# Substitutions in a minibinder against ribonuclease VapC

A tyrosine on one helix of ribonuclease VapC, from Alphaproteobacteria, offers its aromatic ring to a binder amid acidic side chains and nonpolar patches. The design facing this site is a helical minibinder of 63 residues.

Target sequence: MRPIRVESRAFVDSNVLLYTIDDDEAKALRAYEIMDEGPLISVQVLNEFTNVARKKFKLDWPDVRDGLEHIRECCEILPLNLGVHLRAIEIAEANRIGVYDACLVAAADLAGCDVLYTEDMNHGQRIGGVTLRNPFV

Starting binder sequence: SYEPVVREVVAEGGDVPAEATLEARRRLLAAAGDDPEARKRVYVQLLAVFPRVRELLEEKRRQ

This is the structural model for those sequences.
């Protein structure tokens, strides 16, 4: 009998969270499935969600605050600290990606995640211990 | 208010949070119809629906 598998938790980008409030029903369902895994996010993801919710979705501040509270209930929030920053610089240089994308990958890598769910990066690319996956393809 | 819809869906359905959330979403949007402001309000509420569905399913499982 195989031992019970130790679950590696996925890390998620803000675009995955935003599909929970998007018209696209199929993407919303996939986002809910991912959220049910109890994913990890960084403080950067909360900031990115806030920015898009305000600028694109035109949500007022009370709604944004409520939404952020609910996200914090469903996800484990990791800090954005110096260690994440230093790792992100290595990743950005080595992979020629932007520093904010590298910060997400660095946070996932240092947390021991093997998957980062994101729509905006190269599906299937491996950086450190993290595989980038677009859950919507 | 989304609470009555979520409770109804949880009482009727299975134990999969994503599917129950999708069903609650469908009912809330159906009730809003084509009114853009009512639909926008539903989309804002959806951030709360998923964690509430999970909470209610957990309570159901403990019983």
């Amino acid at each position: 009998m195989r031992p019970i598998r130790v679950e590696s938790r996925a890390f998620v980008d803000s675009n995955v969270l935003l599909y929970t409030i998007d018209d696209d029903e199929a993407k919303a369902l996939r986002a809910y499935e991912i959220m049910d895994e109890g994913p990890l996010i960084s403080v950067q993801v909360l900031n990115e969600f806030t920015n898009v919710a305000r600028k694109k979705f035109k949500l007022d501040w009370p709604d944004v605050r409520d939404g952020l509270e609910h996200i914090r209930e469903c996800c484990e929030i990791l800090p954005l600290n110096l260690g994440v920053h230093l790792r992100a610089i290595e990743i950005a240089e080595a992979n020629r990606i932007g520093v904010y994308d590298a910060c997400l990958v660095a946070a996932a890598d240092l947390a021991g995640c093997d998957v980062l769910y994101t729509e905006d990066m190269n599906h299937g690319q491996r950086i450190g211990g993290v595989t980038l996956r677009n859950p919507f393809v | 208010s989304y609470e009555p819809v979520v409770r109804e869906v949880v009482a009727e359905g299975g134990d999969v949070p994503a599917e129950a959330t999708l069903e609650a979403r469908r009912r809330l949007l159906a009730a809003a119809g084509d009114d853009p402001e009512a639909r926008k309000r539903v989309y804002v509420q959806l951030l709360a629906v998923f964690p509430r569905v999970r909470e209610l399913l957990e309570e159901k499982r403990r019983q």

All structures and binding effects described here are computed predictions, and none has been measured.

At the start, the binder's second helix lies against that tyrosine, target Tyr32, and reaches the target loop at Asp22. Its third helix meets target Ile21, Asp36 and residues from Asp63 to Cys74. Every substitution is in the binder, and each variant is made from the best design so far.

## Met25 and His44

What happens with methionine in place of Arg25 and histidine in place of Val44?

The variant scores far below the starting design. Binder Arg25 hydrogen-bonds to the backbone of target Thr20 and Asp22, while Val44 rests against target Asp63. Methionine's side chain cannot donate such bonds, which may matter, but the variant has no reliably modelled complex to separate the two effects.

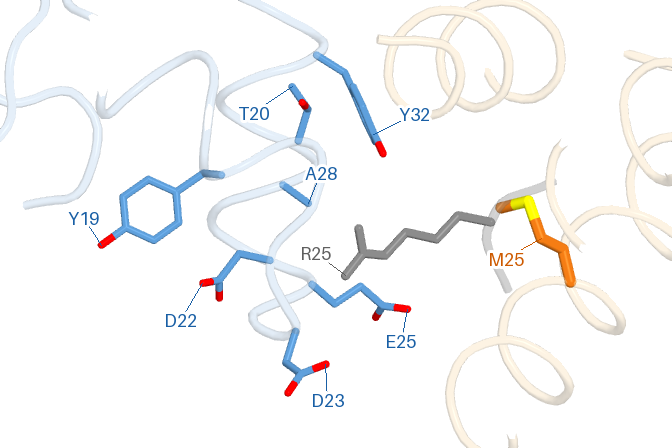
Methionine in place of Arg25 is overlaid on the earlier pose near target Thr20 and Asp22, with the old side chain gray, the new one orange and target residues blue. These views use one predicted model apiece and draw its polar contacts as dashes; the discussion ignores those that don't recur across predictions.

## Tyr25 and Glu46

How does the binder fare with tyrosine in place of Arg25 and glutamate in place of Leu46?

This pair is computed to be strongly unfavorable, and the binder's placement becomes uncertain. Tyrosine probably cannot reproduce arginine's bonds to the target backbone. Binder Leu46 only grazes target Thr20, Ile21 and Tyr32, but glutamate there would bring negative charge toward an already acidic site.

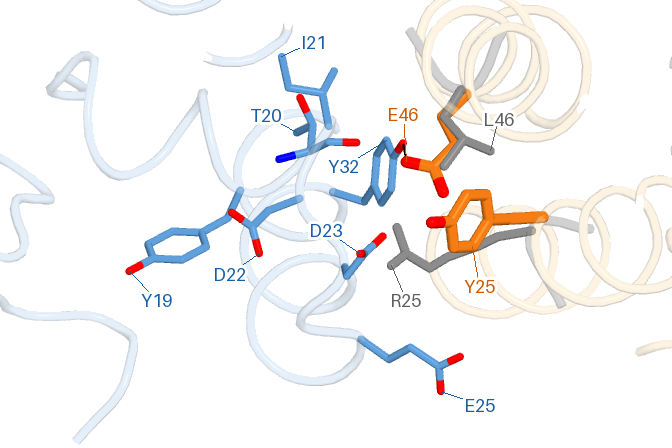
Tyrosine in place of Arg25 and glutamate in place of Leu46 appear with target Thr20, Ile21, Asp22 and Tyr32.

## Ser22 and Thr25

What about serine in place of Leu22 and threonine in place of Arg25?

The result falls far below the starting design, with no dependable binding geometry. Binder Leu22 lies against target Glu25 and Leu29. Both new residues are short and polar, so they plausibly fall short of that surface and of the backbone that arginine reaches.

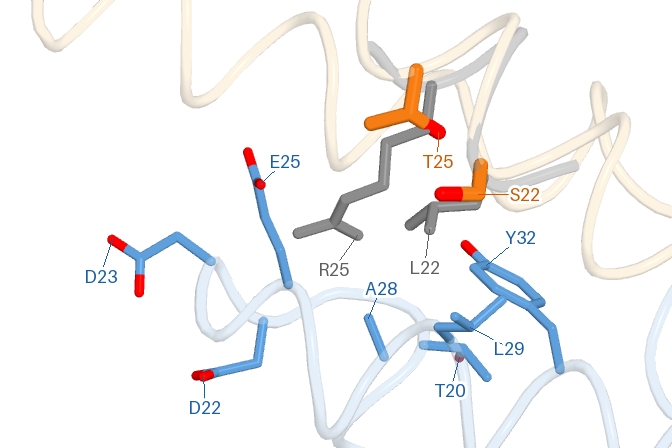
Serine in place of Leu22 and threonine in place of Arg25 are shown with target Asp22, Glu25 and Leu29.

## Asn43

What does asparagine in place of Tyr43 do?

It scores below the starting design. Like the tyrosine, asparagine touches target Ile21 and hydrogen-bonds to target Asp23, and it adds a bond to the Ile21 backbone. Binder Arg25, however, loses its bond to target Thr20. The contacts do not clearly explain the outcome, though the smaller side chain may cover less surface.

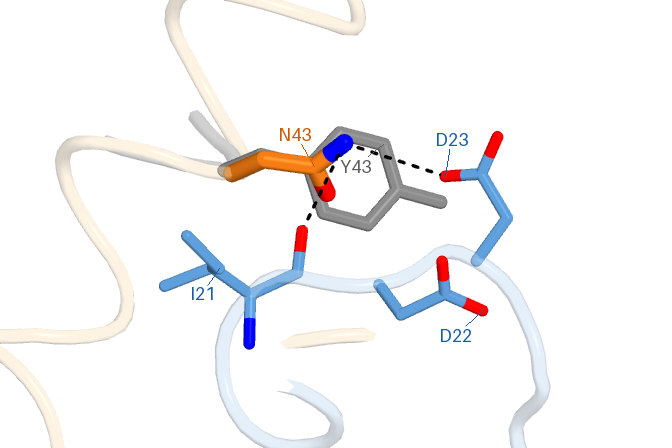
Asparagine in place of Tyr43 is shown beside target Ile21, Asp22 and Asp23.

## Met22 and Gln54

How do methionine in place of Leu22 and glutamine in place of Arg54 compare?

Together they are computed to be favorable, giving a new best design so far. Methionine keeps leucine's contacts with target Glu25 and Leu29 and also reaches Ala28 and Tyr32. Glutamine trades a salt bridge with target Asp36 for a hydrogen bond. Elsewhere, binder Arg26 loses its packing and salt bridge with target Glu25, and Arg25 its bond to target Thr20. The flexible methionine's wider coverage may outweigh these losses, but neither substitution is tested alone. Both carry forward.

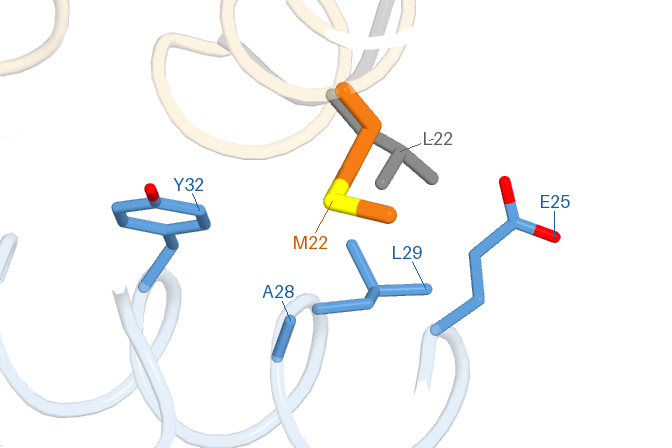
Methionine in place of Leu22 is shown with target Glu25, Ala28, Leu29 and Tyr32.

## Leu43 and Thr47

What follows from leucine in place of Tyr43 and threonine in place of Leu47?

This variant scores below the best design so far. The new leucine touches target Ile21, Asp22 and Asp23, as the tyrosine now does. Binder Leu47 reaches target Ile21, Phe49 and Gly67, whereas threonine retains only Gly67. Lost hydrophobic contact is a likely cost, even though binder Arg26 regains its salt bridge with target Glu25.

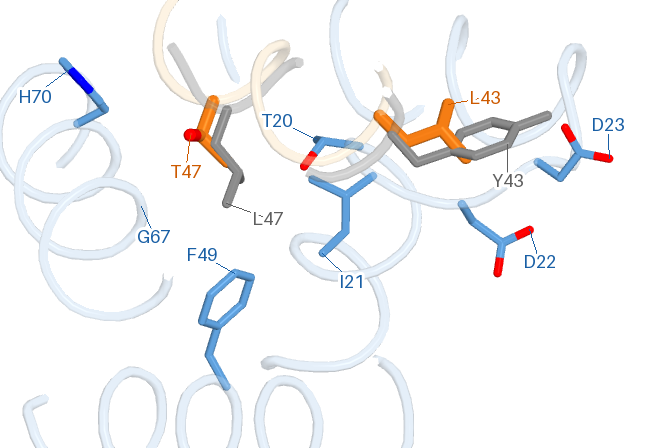
Leucine in place of Tyr43 and threonine in place of Leu47 appear with target Ile21, Asp23, Phe49 and Gly67.

## Arg50 and Val51

What is the effect of arginine in place of Phe50 and valine in place of Pro51?

The combination is computed to be unfavorable. Binder Phe50 spans target Tyr32, Met35, Asp36 and Cys74. Arginine keeps contact with Met35, bonds to its backbone and forms a salt bridge with Asp36, but leaves Tyr32 and Cys74. Valine only brushes target His70, Glu73 and Cys74, where proline sits against Cys74. New hydrogen bonds, including binder Ala18 to target Asp36 and binder Arg25 to target Tyr32, apparently do not repay the lost packing.

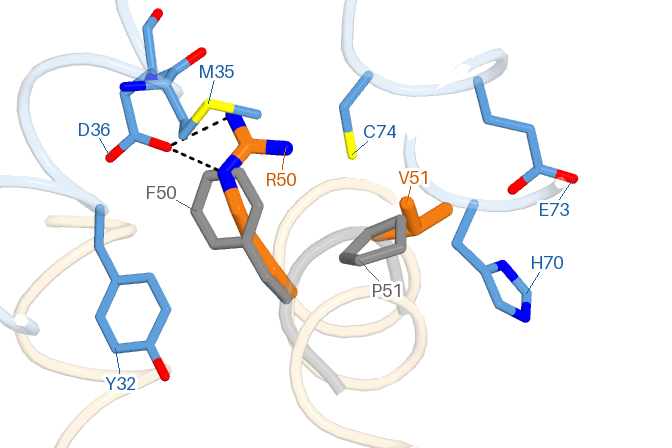
Arginine in place of Phe50 and valine in place of Pro51 appear with target Tyr32, Met35, Asp36 and Cys74.

## Lys25

How does lysine in place of Arg25 fare?

Lysine scores below the best design so far. In that design, arginine bonds to the backbone of target Asp22 and Asp23, while lysine reaches only Asp22. Since both are positive, this single substitution suggests that arginine's broad guanidinium group, which can donate in several directions, matters beyond its charge.

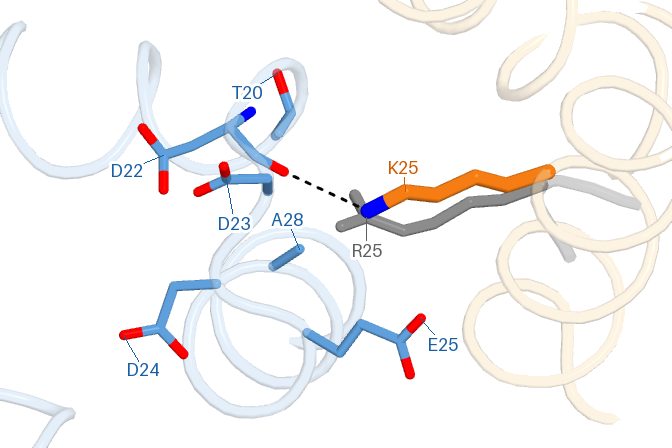
Lysine in place of Arg25 is shown near target Asp22 and Asp23.

## Pro22

What happens with proline in place of Met22?

The substitution is computed to be strongly unfavorable, and no trustworthy complex emerges. Proline probably cannot cover target Glu25, Ala28, Leu29 and Tyr32 as methionine does. It also lacks a backbone amide hydrogen and may distort the binder's second helix.

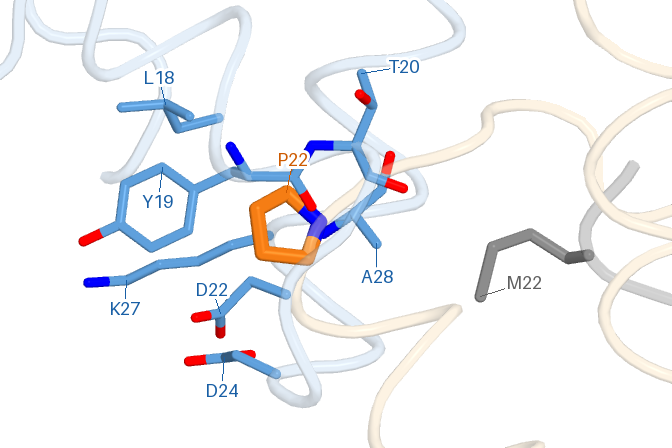
Proline in place of Met22 is overlaid on the earlier pose, with target Tyr19, Thr20, Lys27 and Ala28.

## Phe19 and Val47

Where do phenylalanine in place of Glu19 and valine in place of Leu47 leave the design?

It scores far below the best design so far. Phenylalanine settles against target Leu29, which the glutamate hardly meets. Valine keeps target Phe49 and Gly67 but exchanges Ile21 for Ile71, and binder Arg25 loses its bond to target Asp23. Valine's shorter reach and weaker helix preference may contribute, although the contacts do not explain so large a drop.

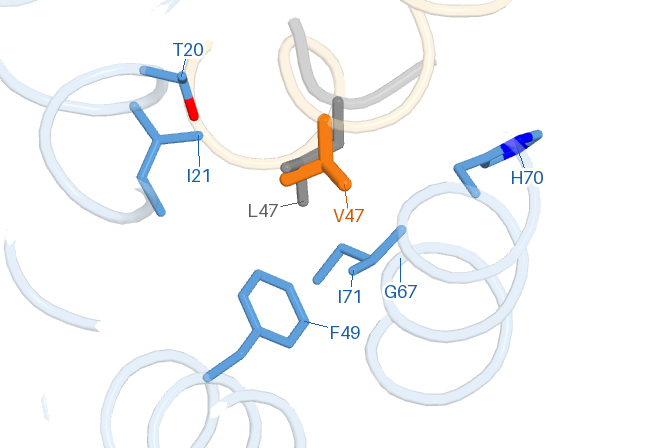
Valine in place of Leu47 is shown among target Ile21, Phe49, Gly67 and Ile71.

## Arg17 and His47

What comes of arginine in place of Pro17 and histidine in place of Leu47?

The computed effect is strongly unfavorable. Arginine adds a salt bridge to proline's contact with target Asp36. Histidine hydrogen-bonds to target Thr20 and, through its backbone, to His70, but gives up leucine's contacts with target Ile21 and Phe49. Binder Arg26 and Lys40 gain contacts, while binder Pro51 parts from target Cys74 and Gln54 loses its bond to target Asp36. A polar ring in a largely hydrophobic spot may cost more than the new bonds return.

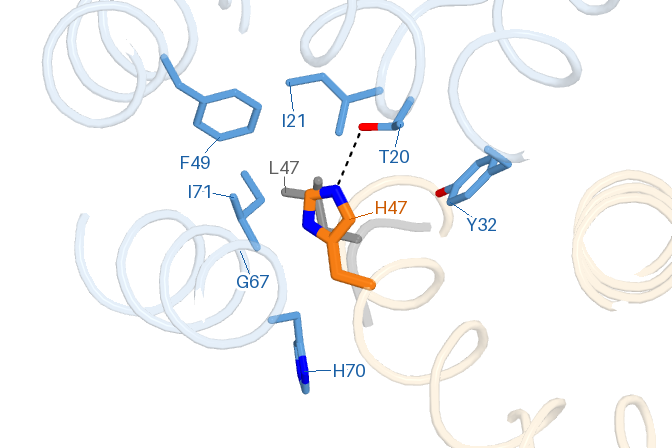
Histidine in place of Leu47 is shown with target Thr20, Ile21, Phe49 and His70.

## Phe25 and Tyr46

How does the binder respond to phenylalanine in place of Arg25 and tyrosine in place of Leu46?

It scores far below the best design so far and cannot be placed with confidence. Phenylalanine has no side-chain donor for the backbone of target Asp22 and Asp23. Tyrosine might also crowd the space near target Tyr32, where leucine makes only light contact.

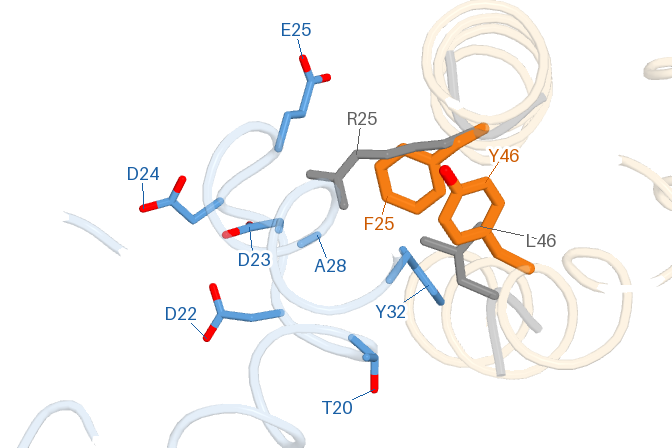
Phenylalanine in place of Arg25 and tyrosine in place of Leu46 appear with target Asp22, Asp23 and Tyr32.

## Arg47 and Met51

What about arginine in place of Leu47 and methionine in place of Pro51?

These substitutions are computed to be strongly unfavorable, leaving the binding geometry unresolved. Arginine would put a charge where leucine meets nonpolar target Ile21 and Phe49, a plausible penalty. The effect of replacing the proline beside target Cys74 cannot be separated from it.

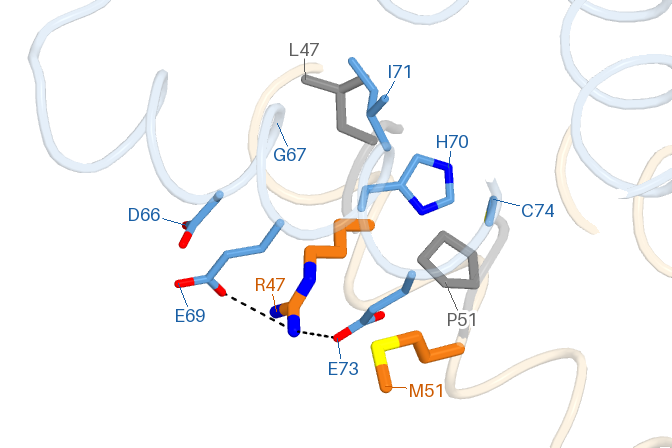
Arginine in place of Leu47 and methionine in place of Pro51 appear with target Gly67, His70 and Cys74.

## Val51

What does valine in place of Pro51 do alone?

It scores above the best design so far and is carried forward. Contact shifts from target Cys74 to His70 and Glu73. Binder Leu46 takes over from Tyr43 against target Ile21, and binder Leu47 gains target Thr20 while losing Gly67. Removing proline may let the third helix settle better, despite bringing binder Glu55 near the similarly charged target Glu73. The result also points to Arg50 as the liability in the earlier pairing with valine.

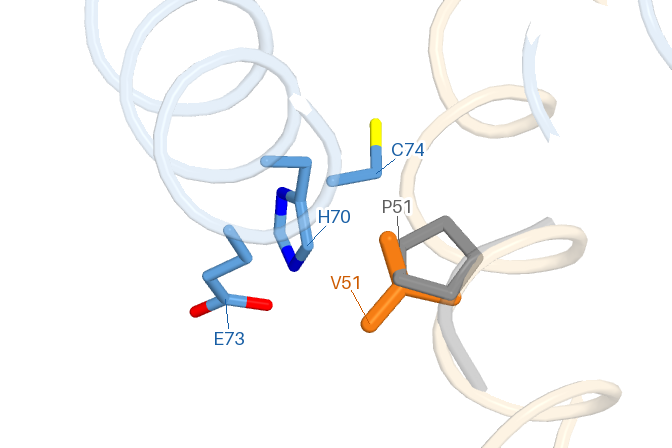
Valine in place of Pro51 is shown with target His70, Glu73 and Cys74.

## Asp50 and Ile51

How do aspartate in place of Phe50 and isoleucine in place of Val51 fare?

The pair is computed to be unfavorable. Aspartate keeps the ring's contact with target Tyr32, loses Met35 and Cys74, and sets a negative charge beside target Asp36. Isoleucine adds target Cys74 to valine's contacts, and several other contacts shift. Repulsion and the missing ring are the likeliest costs.

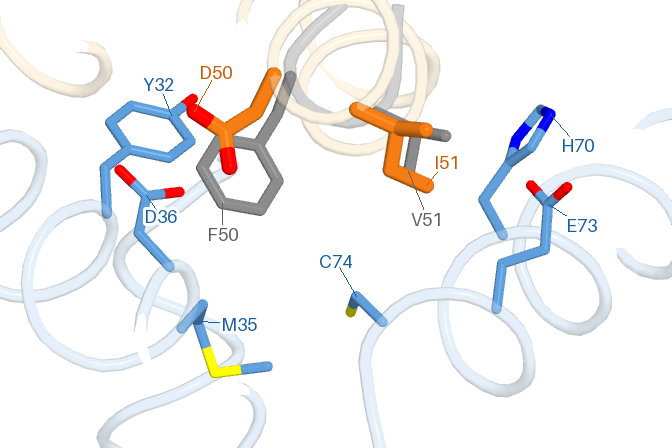
Aspartate in place of Phe50 and isoleucine in place of Val51 appear with target Tyr32, Asp36, His70 and Cys74.

## Asn18 and Tyr54

What follows from asparagine in place of Ala18 and tyrosine in place of Gln54?

The variant scores far below the best design so far. Alanine fits against target Tyr32 and Glu33, but asparagine keeps only Tyr32. Tyrosine merely skims target Pro3 and Asp36, losing glutamine's hydrogen bond. Binder Pro17 also leaves target Asp36, and Met22 leaves target Ala28, suggesting that the added bulk loosens this side of the interface.

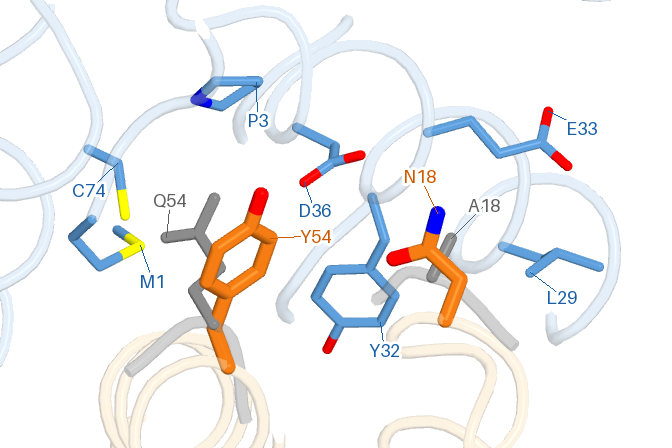
Asparagine in place of Ala18 and tyrosine in place of Gln54 appear with target Pro3, Tyr32, Glu33 and Asp36.

## Gly46 and Arg54

What happens with glycine in place of Leu46 and arginine in place of Gln54?

The change is computed to be favorable, and both substitutions are kept. Glycine gives up leucine's contact with target Ile21, but its backbone hydrogen-bonds to target Tyr32, perhaps because removing the side chain makes room. Arginine turns glutamine's hydrogen bond with target Asp36 back into the original salt bridge. Either substitution, or both, could supply the gain.

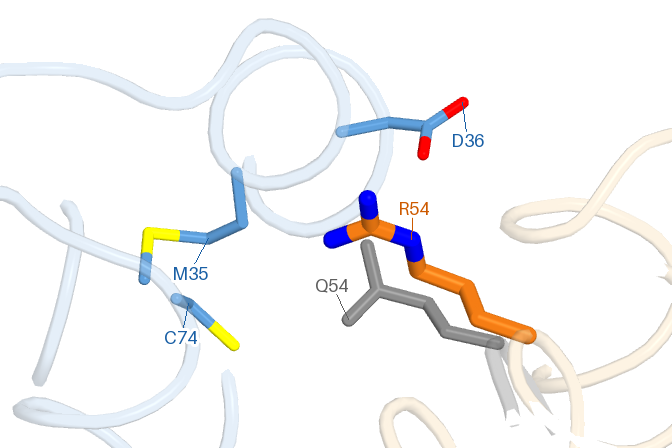
Arginine in place of Gln54 is shown with target Met35, Asp36 and Cys74.

## What the predictions favor

That last variant is the best overall, scoring far above the start with a confidently predicted interface. It carries methionine in place of Leu22, glycine in place of Leu46 and valine in place of Pro51.

Final binder sequence: SYEPVVREVVAEGGDVPAEATMEARRRLLAAAGDDPEARKRVYVQGLAVFVRVRELLEEKRRQ

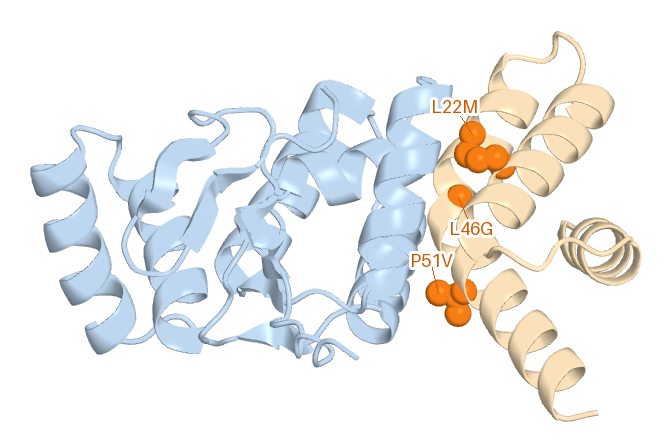
The final complex shows the target in pale blue and the binder in pale orange, with side chains that differ from the start as orange spheres.

The predictions favor an interface built on binder Arg25, Leu47 and Phe50. Arginine donates hydrogen bonds to the backbone of target Asp22 and to Tyr32, leucine fills the space among target Thr20, His70 and Ile71, and phenylalanine bridges target Tyr32, Met35, Asp36 and Cys74. Every variant replacing one of them scores lower, though only Arg25 is replaced alone.

Around them, the favored binder has a small residue at 18, a long nonpolar one at 22, tyrosine at 43 and valine rather than proline at 51. Glycine at 46 is supported only together with arginine at 54, a position where both arginine and glutamine can bond to target Asp36.

The predictions argue against proline at 22, short or polar side chains at 47, charge at 50, and trading hydrophobic packing for extra polar bonds, even on this acidic surface.